# Minibinder interface mutations against a DUF4274 protein

The target is a DUF4274 domain-containing protein from Alphaproteobacteria.

Target sequence: MDYFRNLPNHPEYKTVTRIYKNAAGLDEIIIMTKVHWDYVAWLEAEENIDFAKWVVHFDKNPHEDWTLSHQLIYWLWYDECNRFRQGCKTPNSYPPMGYEGWGDEEWQYSSKN

Starting binder sequence: MKTKEELKKELKEKIERLNKFKKEVADGELSDSISPSEFTEKMWELHVEVLDVLDQLKELKKQ

Structure prediction before any mutation:
């Protein structure tokens, strides 16, 4: 319930809603921030992850205290932590490796790249 | 306001804090000390701190 408290006035943390089919095949409103949706786009484009299957999976395995959106946010960030430990470059790897090597152009974060 | 060098120092510090937390989570060092809700709140906080510095750097680049 409180996972969006203290949301900053930052474009990357604006909430964005999308509709996915839940485990019963019904429309489910998923609310996450732009940062999370950019990570989803990266997973789909670069890691061949089917996020719609994540939505169905977690709807079948609900958390007693969280909304489906909060559960998805938790697992997206947990995935980021695991990929960071494995040395993988993700959209949220600021900077990817050896951050002293970043130029100003490297500060652009776009889901399409 | 802050200089580009001051912001780069802050950015390095904020990124190091975020990355340290990610490593502690992935290594299982925090599983007994924080709840799942505390994990999401901390990730939120750490990401926001990095993005705030990046925004200031982007603003300086426009000037």
């Amino acid at each position: 319930m409180d996972y969006f408290r203290n949301l900053p006035n930052h474009p990357e943390y604006k909430t964005v809603t999308r509709i996915y089919k839940n485990a019963a095949g019904l429309d489910e409103i998923i609310i996450m921030t732009k940062v999370h949706w950019d990570y989803v786009a990266w997973l789909e484009a670069e890691e061949n992850i089917d996020f719609a299957k994540w939505v169905v999976h977690f709807d079948k395995n609900p958390h007693e205290d969280w909304t489906l959106s909060h559960q998805l946010i938790y697992w997206l960030w947990y995935d980021e932590c695991n990929r960071f430990r494995q040395g993988c470059k993700t959209p949220n790897s600021y900077p990817p490796m050896g951050y002293e090597g970043w130029g100003d152009e490297e500060w652009q974060y776009s889901s399409k790249n | 306001m802050k200089t580009k060098e001051e912001l780069k120092k802050e950015l390095k510090e904020k990124i190091e804090r975020l990355n340290k937390f990610k490593k502690e989570v992935a290594d299982g060092e925090l599983s007994d000390s924080i709840s799942p809700s505390e994990f999401t709140e901390k990730m939120w906080e750490l990401h926001v701190e990095v993005l705030d510095v990046l925004d200031q750097l982007k603003e300086l680049k426009k000037q």

All structures and effects on binding described here are computational predictions, not measurements.

## Helix 1 and helix 3 contacts

The first variant combines K4T and A26V in binder helix 1 with L54A in helix 3, and computed binding goes down relative to the starting design. T4 loses the salt bridge to target D104, V26 adds target Y78 and N82, and A54 trades target W107 for Y99 and W102. No single mutation can be blamed, and the starting design remains the current lead.

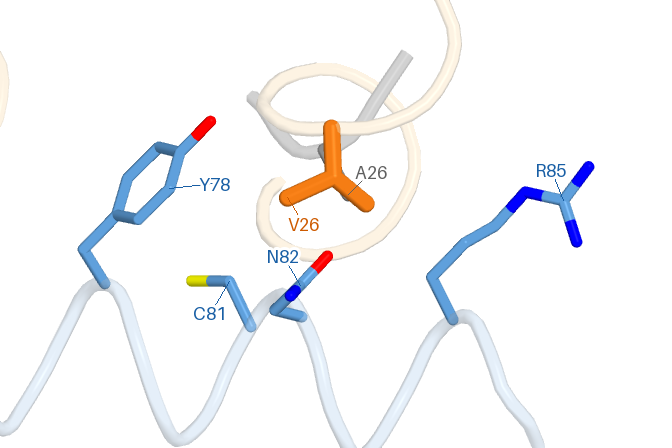
A26V beside target Y78, C81, N82 and R85, with the old side chain gray, the new one orange and target residues blue. In every panel, a dashed line is a polar contact in that particular model; a bond that most other predictions lack is treated as absent in the text.

Together, K4I, I15L, K22R and A26R are predicted to weaken binding. In the current lead, these helix 1 positions form salt bridges to target D104 and E80 and rest against C81, F84, R85 and Y94. The variant cannot be placed reliably on the target, so its contacts offer no explanation.

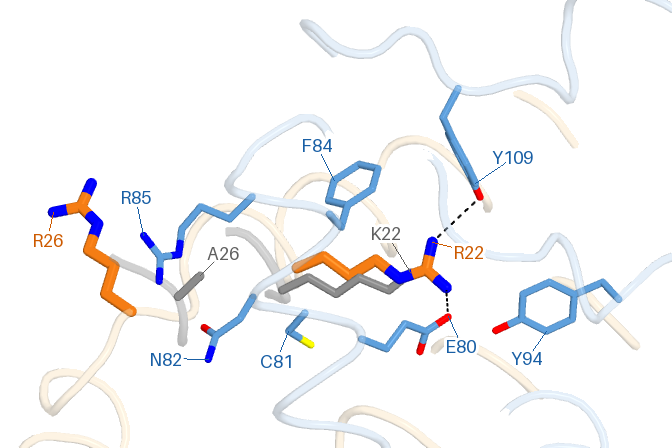
K22R and A26R, with target residues including E80, C81, F84 and R85.

With N19M, P36F, H47T and V48Y, predicted affinity decreases sharply. The original residues span much of the site, touching target F84, W66, W77 and Y13 among others, and binder H47 hydrogen-bonds to target E80. The new arrangement is too uncertain to show which replacement matters.

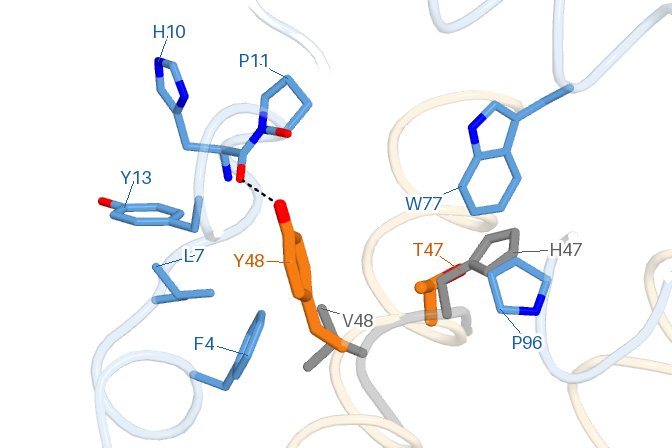
V48Y and H47T, with target residues including L7, H10, Y13 and W77.

The helix 3 mutations F39H, V50A and K61R leave predicted binding about unchanged. H39 keeps target W77 but gives up Y74, Y78 and C81, while A50 lets go of target Y94. R61 gains a hydrogen bond to the backbone of target D104. Gains and losses may offset each other, and the set is not kept.

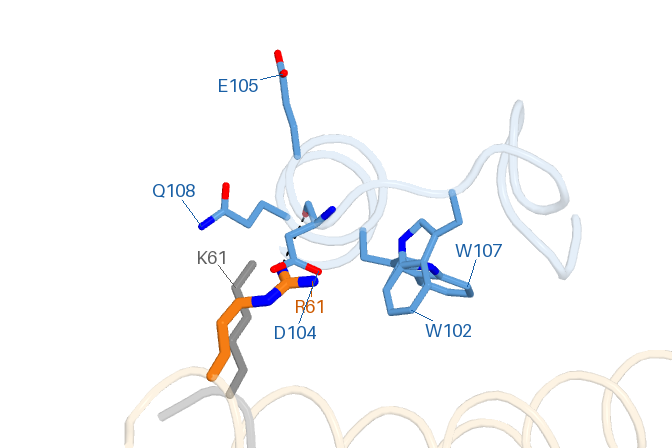
K61R near target D104, E105 and W107.

I15T, in helix 1, makes little difference to computed binding. Threonine lies against target Y94 as isoleucine does, so a smaller branched side chain seems adequate. The salt bridge from binder K4 to target D104 disappears without evident cost. The current lead retains I15.

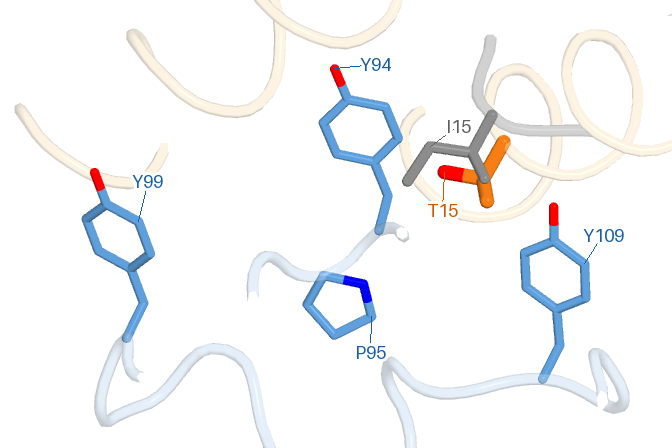
I15T with target Y94, P95, Y99 and Y109.

## Helix 3 along target Y3, Y13 and W77

V48G improves predicted binding, and this variant becomes the current lead. Valine sits against target P8 and Y13, whereas glycine hydrogen-bonds to Y13 through its backbone. Binder H47 trades its bond to target E80 for one to Y13, and binder W44 gains a backbone bond to Y13 and contact with target I73. Removing the branched side chain may give the tyrosine hydroxyl better access to the helix.

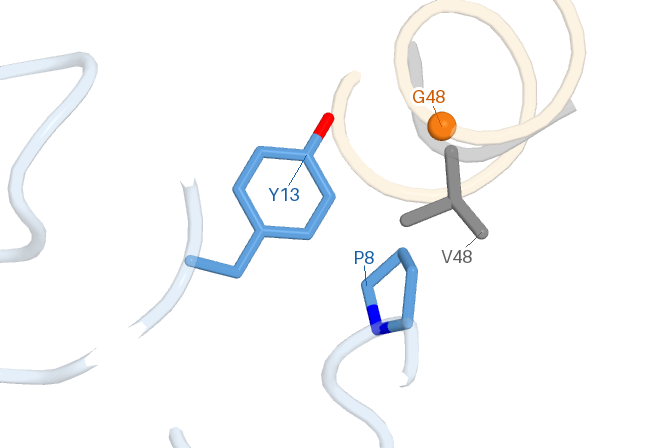
V48G beside target P8 and Y13.

H47T on its own is predicted to weaken binding greatly. Histidine hydrogen-bonds to target Y13, N92 and Y94 and lies against W77, while threonine keeps only the Y13 bond. The short side chain probably cannot span this pocket as the polar ring does. This may also contribute to the earlier drop in the combination containing H47T.

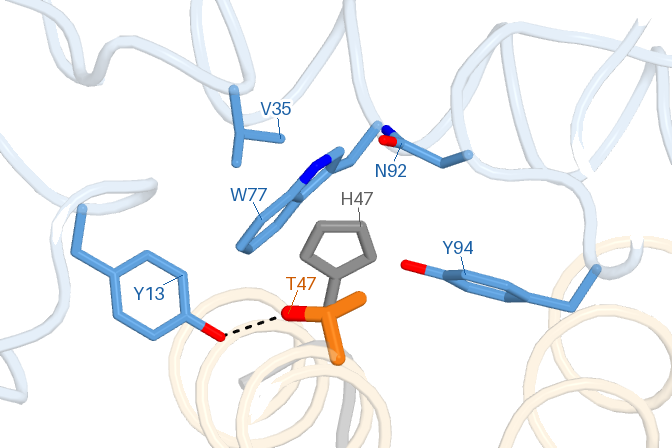
H47T among target Y13, V35, W77, N92 and Y94.

When K12E, N19F and H47Y are combined, computed binding goes down steeply. Binder position 12 has no stable contact before or after, and F19 adds target Y94 to its F84 contact. Y47 touches target Y13 and V35 but makes none of histidine's hydrogen bonds. That loss is the likeliest cause, although this variant does not isolate it.

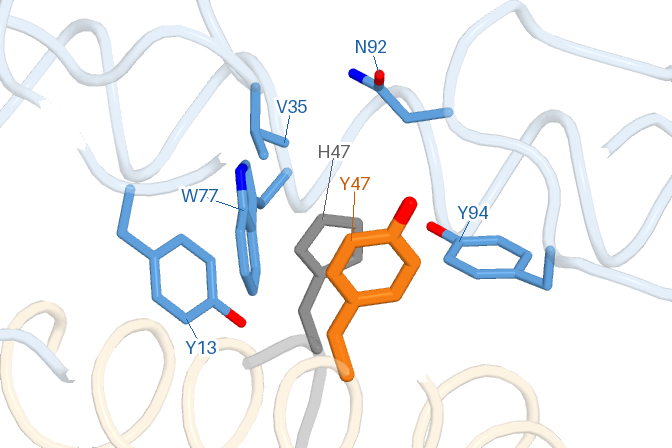
H47Y among target Y13, V35, W77, N92 and Y94.

Predicted affinity decreases with G48L. Leucine restores packing against target P8, but the bonds to target Y13 from the position 48 backbone and binder H47 vanish, and H47 returns to target E80. The pattern resembles that of valine, suggesting that the P8 contact does not repay the lost interactions.

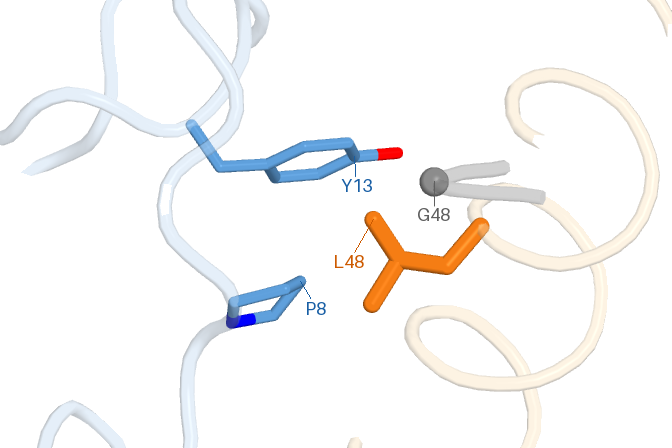
G48L beside target P8 and Y13.

S37P, near the start of helix 3, reduces predicted binding. Serine touches target M1 in the current lead, and proline meets Y3 and H70 instead. The contacts alone do not explain the decline, though proline lacks both a hydroxyl and a backbone NH and may constrain the helix unfavorably.

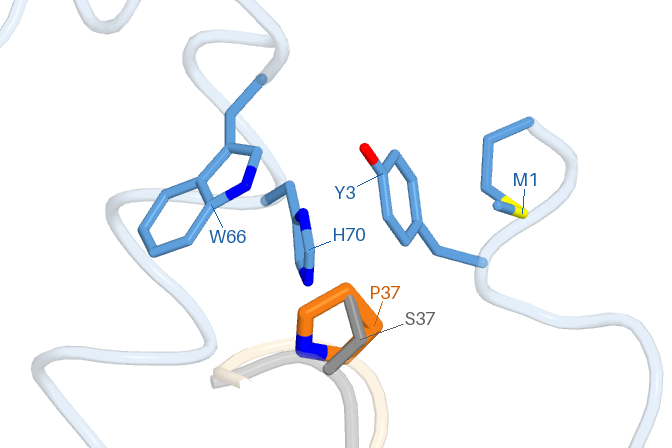
S37P with target M1, Y3, W66 and H70.

G48Y leaves predicted affinity about level, so glycine stays. Tyrosine lies against target P8, H10 and Y13 and preserves the backbone bond to Y13, although binder H47 again switches from target Y13 to E80. Size alone therefore cannot explain position 48. Glycine and tyrosine share a backbone bond that valine and leucine lack, which may be the distinction at this stage.

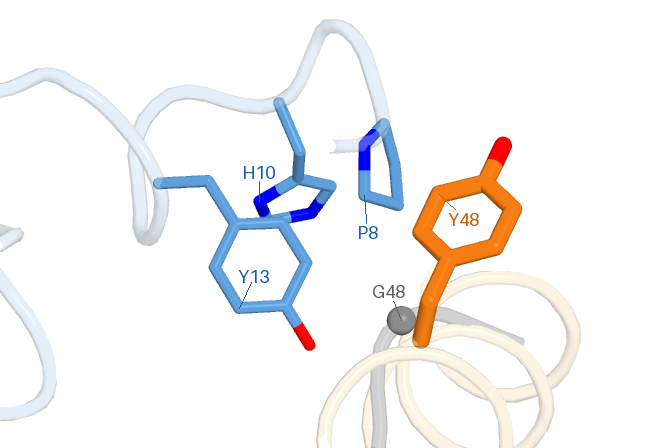
G48Y beside target P8, H10 and Y13.

With W44T, computed binding goes up, and the mutation joins the current lead. Tryptophan spreads across target Y3, L7, P8, Y13, H36, I73 and W77. Threonine still touches Y3, P8 and Y13 and adds hydrogen bonds to Y3 and W77. A small hydroxyl-bearing residue may better suit the polar groups on these rings, even though the backbone bonds from binder positions 44 and 48 to target Y13 are lost.

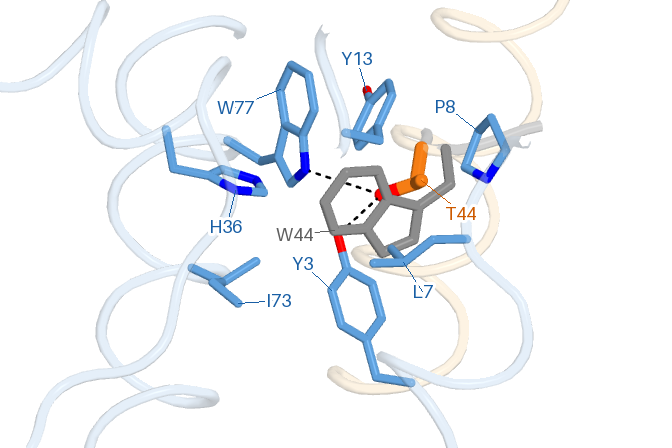
W44T, with target residues including Y3, P8, Y13 and W77.

## The helix ends and the target H10 loop

K61R, at the C-terminal end of helix 3, has no appreciable effect on predicted binding. Lysine has no lasting partner, and arginine only grazes target Y109 and S110. The position seems too peripheral for this exchange of positive side chains to matter, and K61 stays.

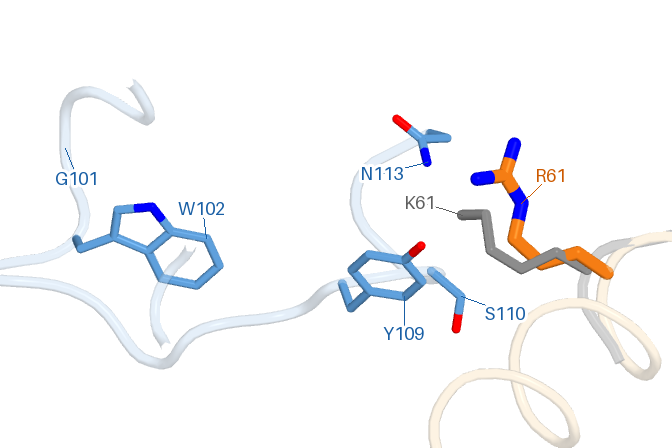
K61R, with target residues including Y109, S110 and N113.

Computed binding holds steady with K23M in helix 1. Lysine just brushes target F84, whereas methionine settles against F84 and R85, and binder L11 picks up target W107. The added nonpolar contact brings no clear benefit, and the mutation is not carried forward.

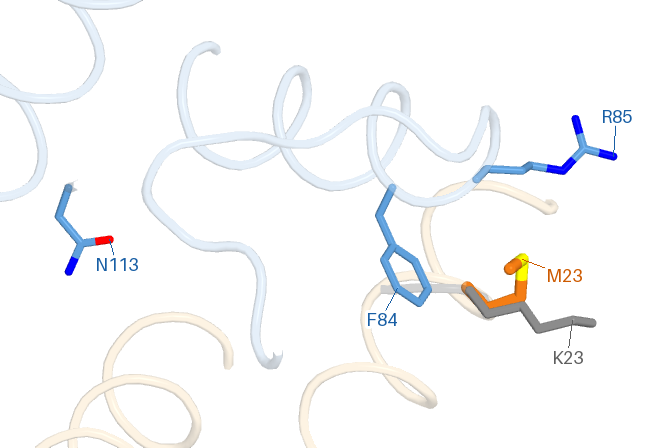
K23M with target F84, R85 and N113.

E41D, V50I and D55S, all in helix 3, are jointly predicted to strengthen binding and enter the current lead. Position 41 remains at the fringe of target Y3, I50 offers target Y94 a larger nonpolar side chain, and S55 keeps the hydrogen bond to target H10 without a charge. Elsewhere, binder M43 gains contact with target E80, and the binder T44 backbone bonds to target Y13 as binder H47 loses its own bond there. The benefit cannot be assigned to one mutation.

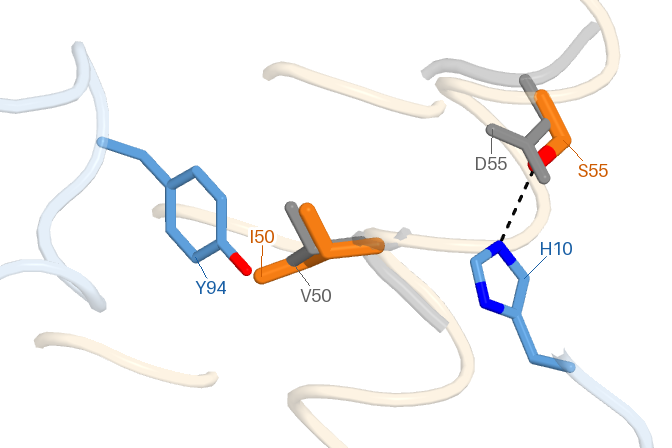
D55S and V50I with target H10 and Y94.

## The target surface from H70 to R85

Predicted binding is reduced by A26K in helix 1. Alanine nestles against target R85, while lysine loses that contact and makes a backbone hydrogen bond to target Y78. Binder T40 also separates from target Y74 and W77. A long, positive side chain may be unwelcome beside R85. The earlier A26V and A26R variants are compatible with a preference for alanine, but both carry other mutations.

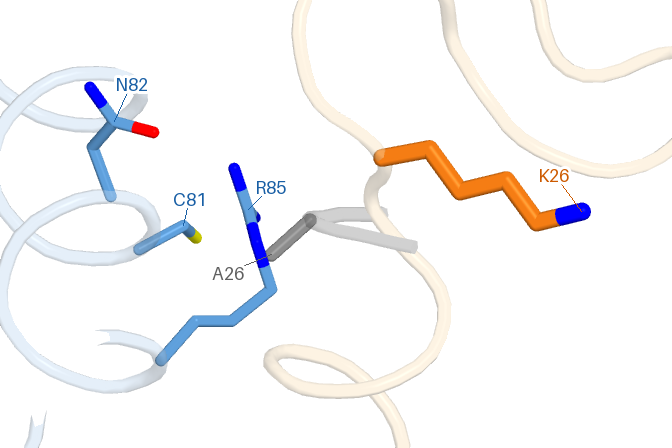
A26K near target C81, N82 and R85.

For the helix 3 combination P36V, M43R, L57R and K61L, predicted affinity decreases. V36 retains target W66 and Y74, and positions 57 and 61 make only glancing contact. R43 forms a salt bridge to target E80 but loses C81, while binder T44 loses its bonds to target Y13 and W77. Placing a charge in this packed region may cost more than the bridge returns, though the other mutations could contribute.

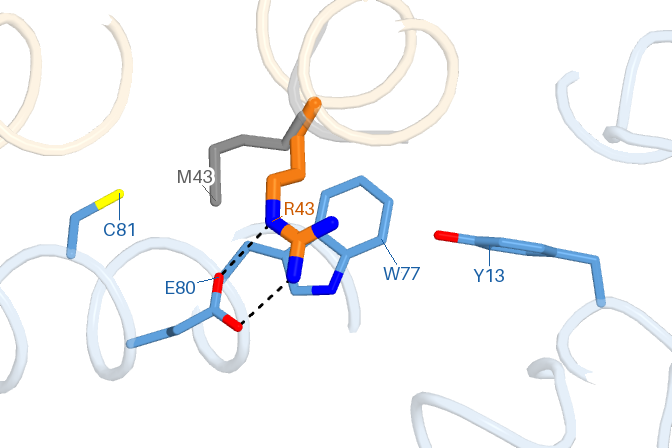
M43R among target Y13, W77, E80 and C81.

K22H, in helix 1, sends computed binding far down. Histidine still touches target E80, C81 and F84, but a hydrogen bond replaces the salt bridge to E80. The bridge from binder D27 to target R85 also goes, as does the contact of binder T40 with target Y74. Histidine is shorter and mostly neutral, which suggests that lysine's reach and charge matter here.

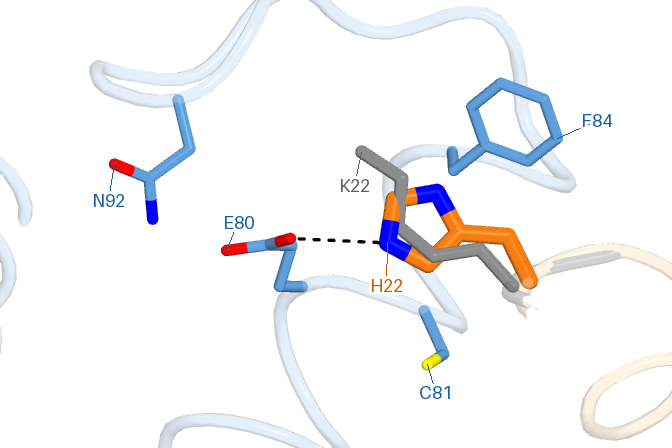
K22H with target E80, C81, F84 and N92.

With L18F, D27N, T40V and L54I, predicted affinity increases, and all are kept. V40 exchanges a hydrogen bond to target H70 and contact with W77 for packing against Y3, while retaining Y74. F18 leaves target Y94, N27 gives up the salt bridge to target R85, and I54 holds target Y94 but loses W107. Binder K4 and K8 gain salt bridges to target E105. Those bridges and valine's nonpolar fit against the tyrosines may outweigh the losses, but no mutation is tested alone.

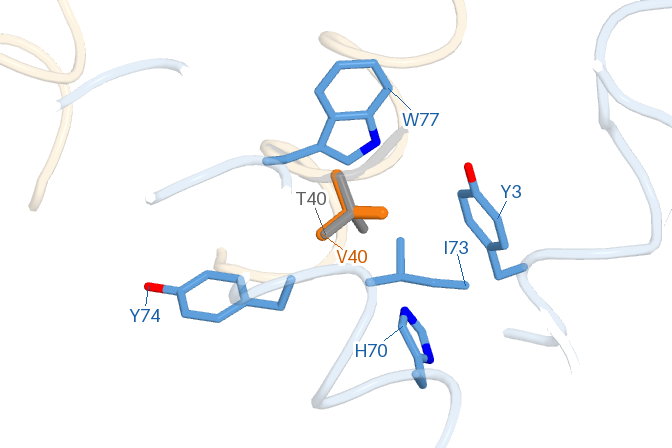
T40V among target Y3, H70, I73, Y74 and W77.

## The whole interface

The best design carries L18F, D27N, T40V, E41D, W44T, V48G, V50I, L54I and D55S. Its predicted binding is greatly improved over the start, and its interface is modelled with confidence.

Final binder sequence: MKTKEELKKELKEKIERFNKFKKEVANGELSDSISPSEFVDKMTELHGEILDVISQLKELKKQ

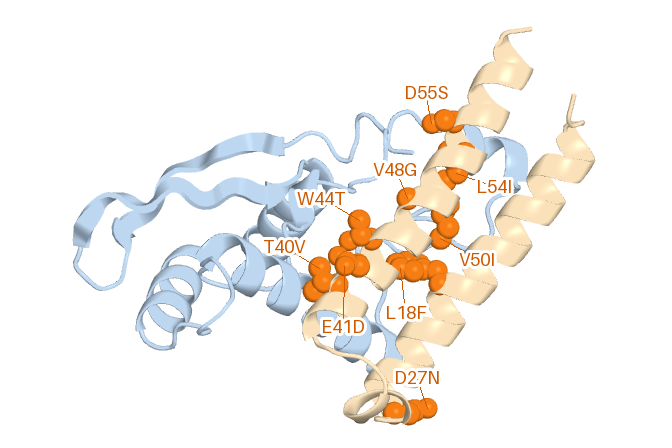
The final complex, with the target pale blue, the binder pale orange and side chains that differ from the start as orange spheres.

The predictions most clearly favor keeping two polar anchors on the binder: H47, which bonds to target Y13, N92 and Y94, and K22, which pairs with target E80. They prefer threonine to tryptophan at position 44, where it bonds to target Y3 and W77. At position 48, glycine fares better than valine or leucine and about as well as tyrosine, all compared with W44 still present.

Around these, the favored design sets nonpolar side chains against a largely aromatic surface. Binder V25, P36, F39, V40 and M43 cover target Y3, W66, Y74, W77, Y78 and C81, while binder I15, I50 and I54 gather around target Y94. Binder L51 and S55 engage target H10, and binder K4 and K8 supply positive charge for target E105. These roles rest mainly on modelled contacts and combined mutations, so they are less certain.

The predictions argue against threonine at binder position 47, histidine at 22, lysine at 26 and proline at 37, and more tentatively against tyrosine at 47 and arginine at 43. They show no clear reward for methionine at 23 or arginine at 61, and overall favor well-placed polar groups within the aromatic site over added bulk.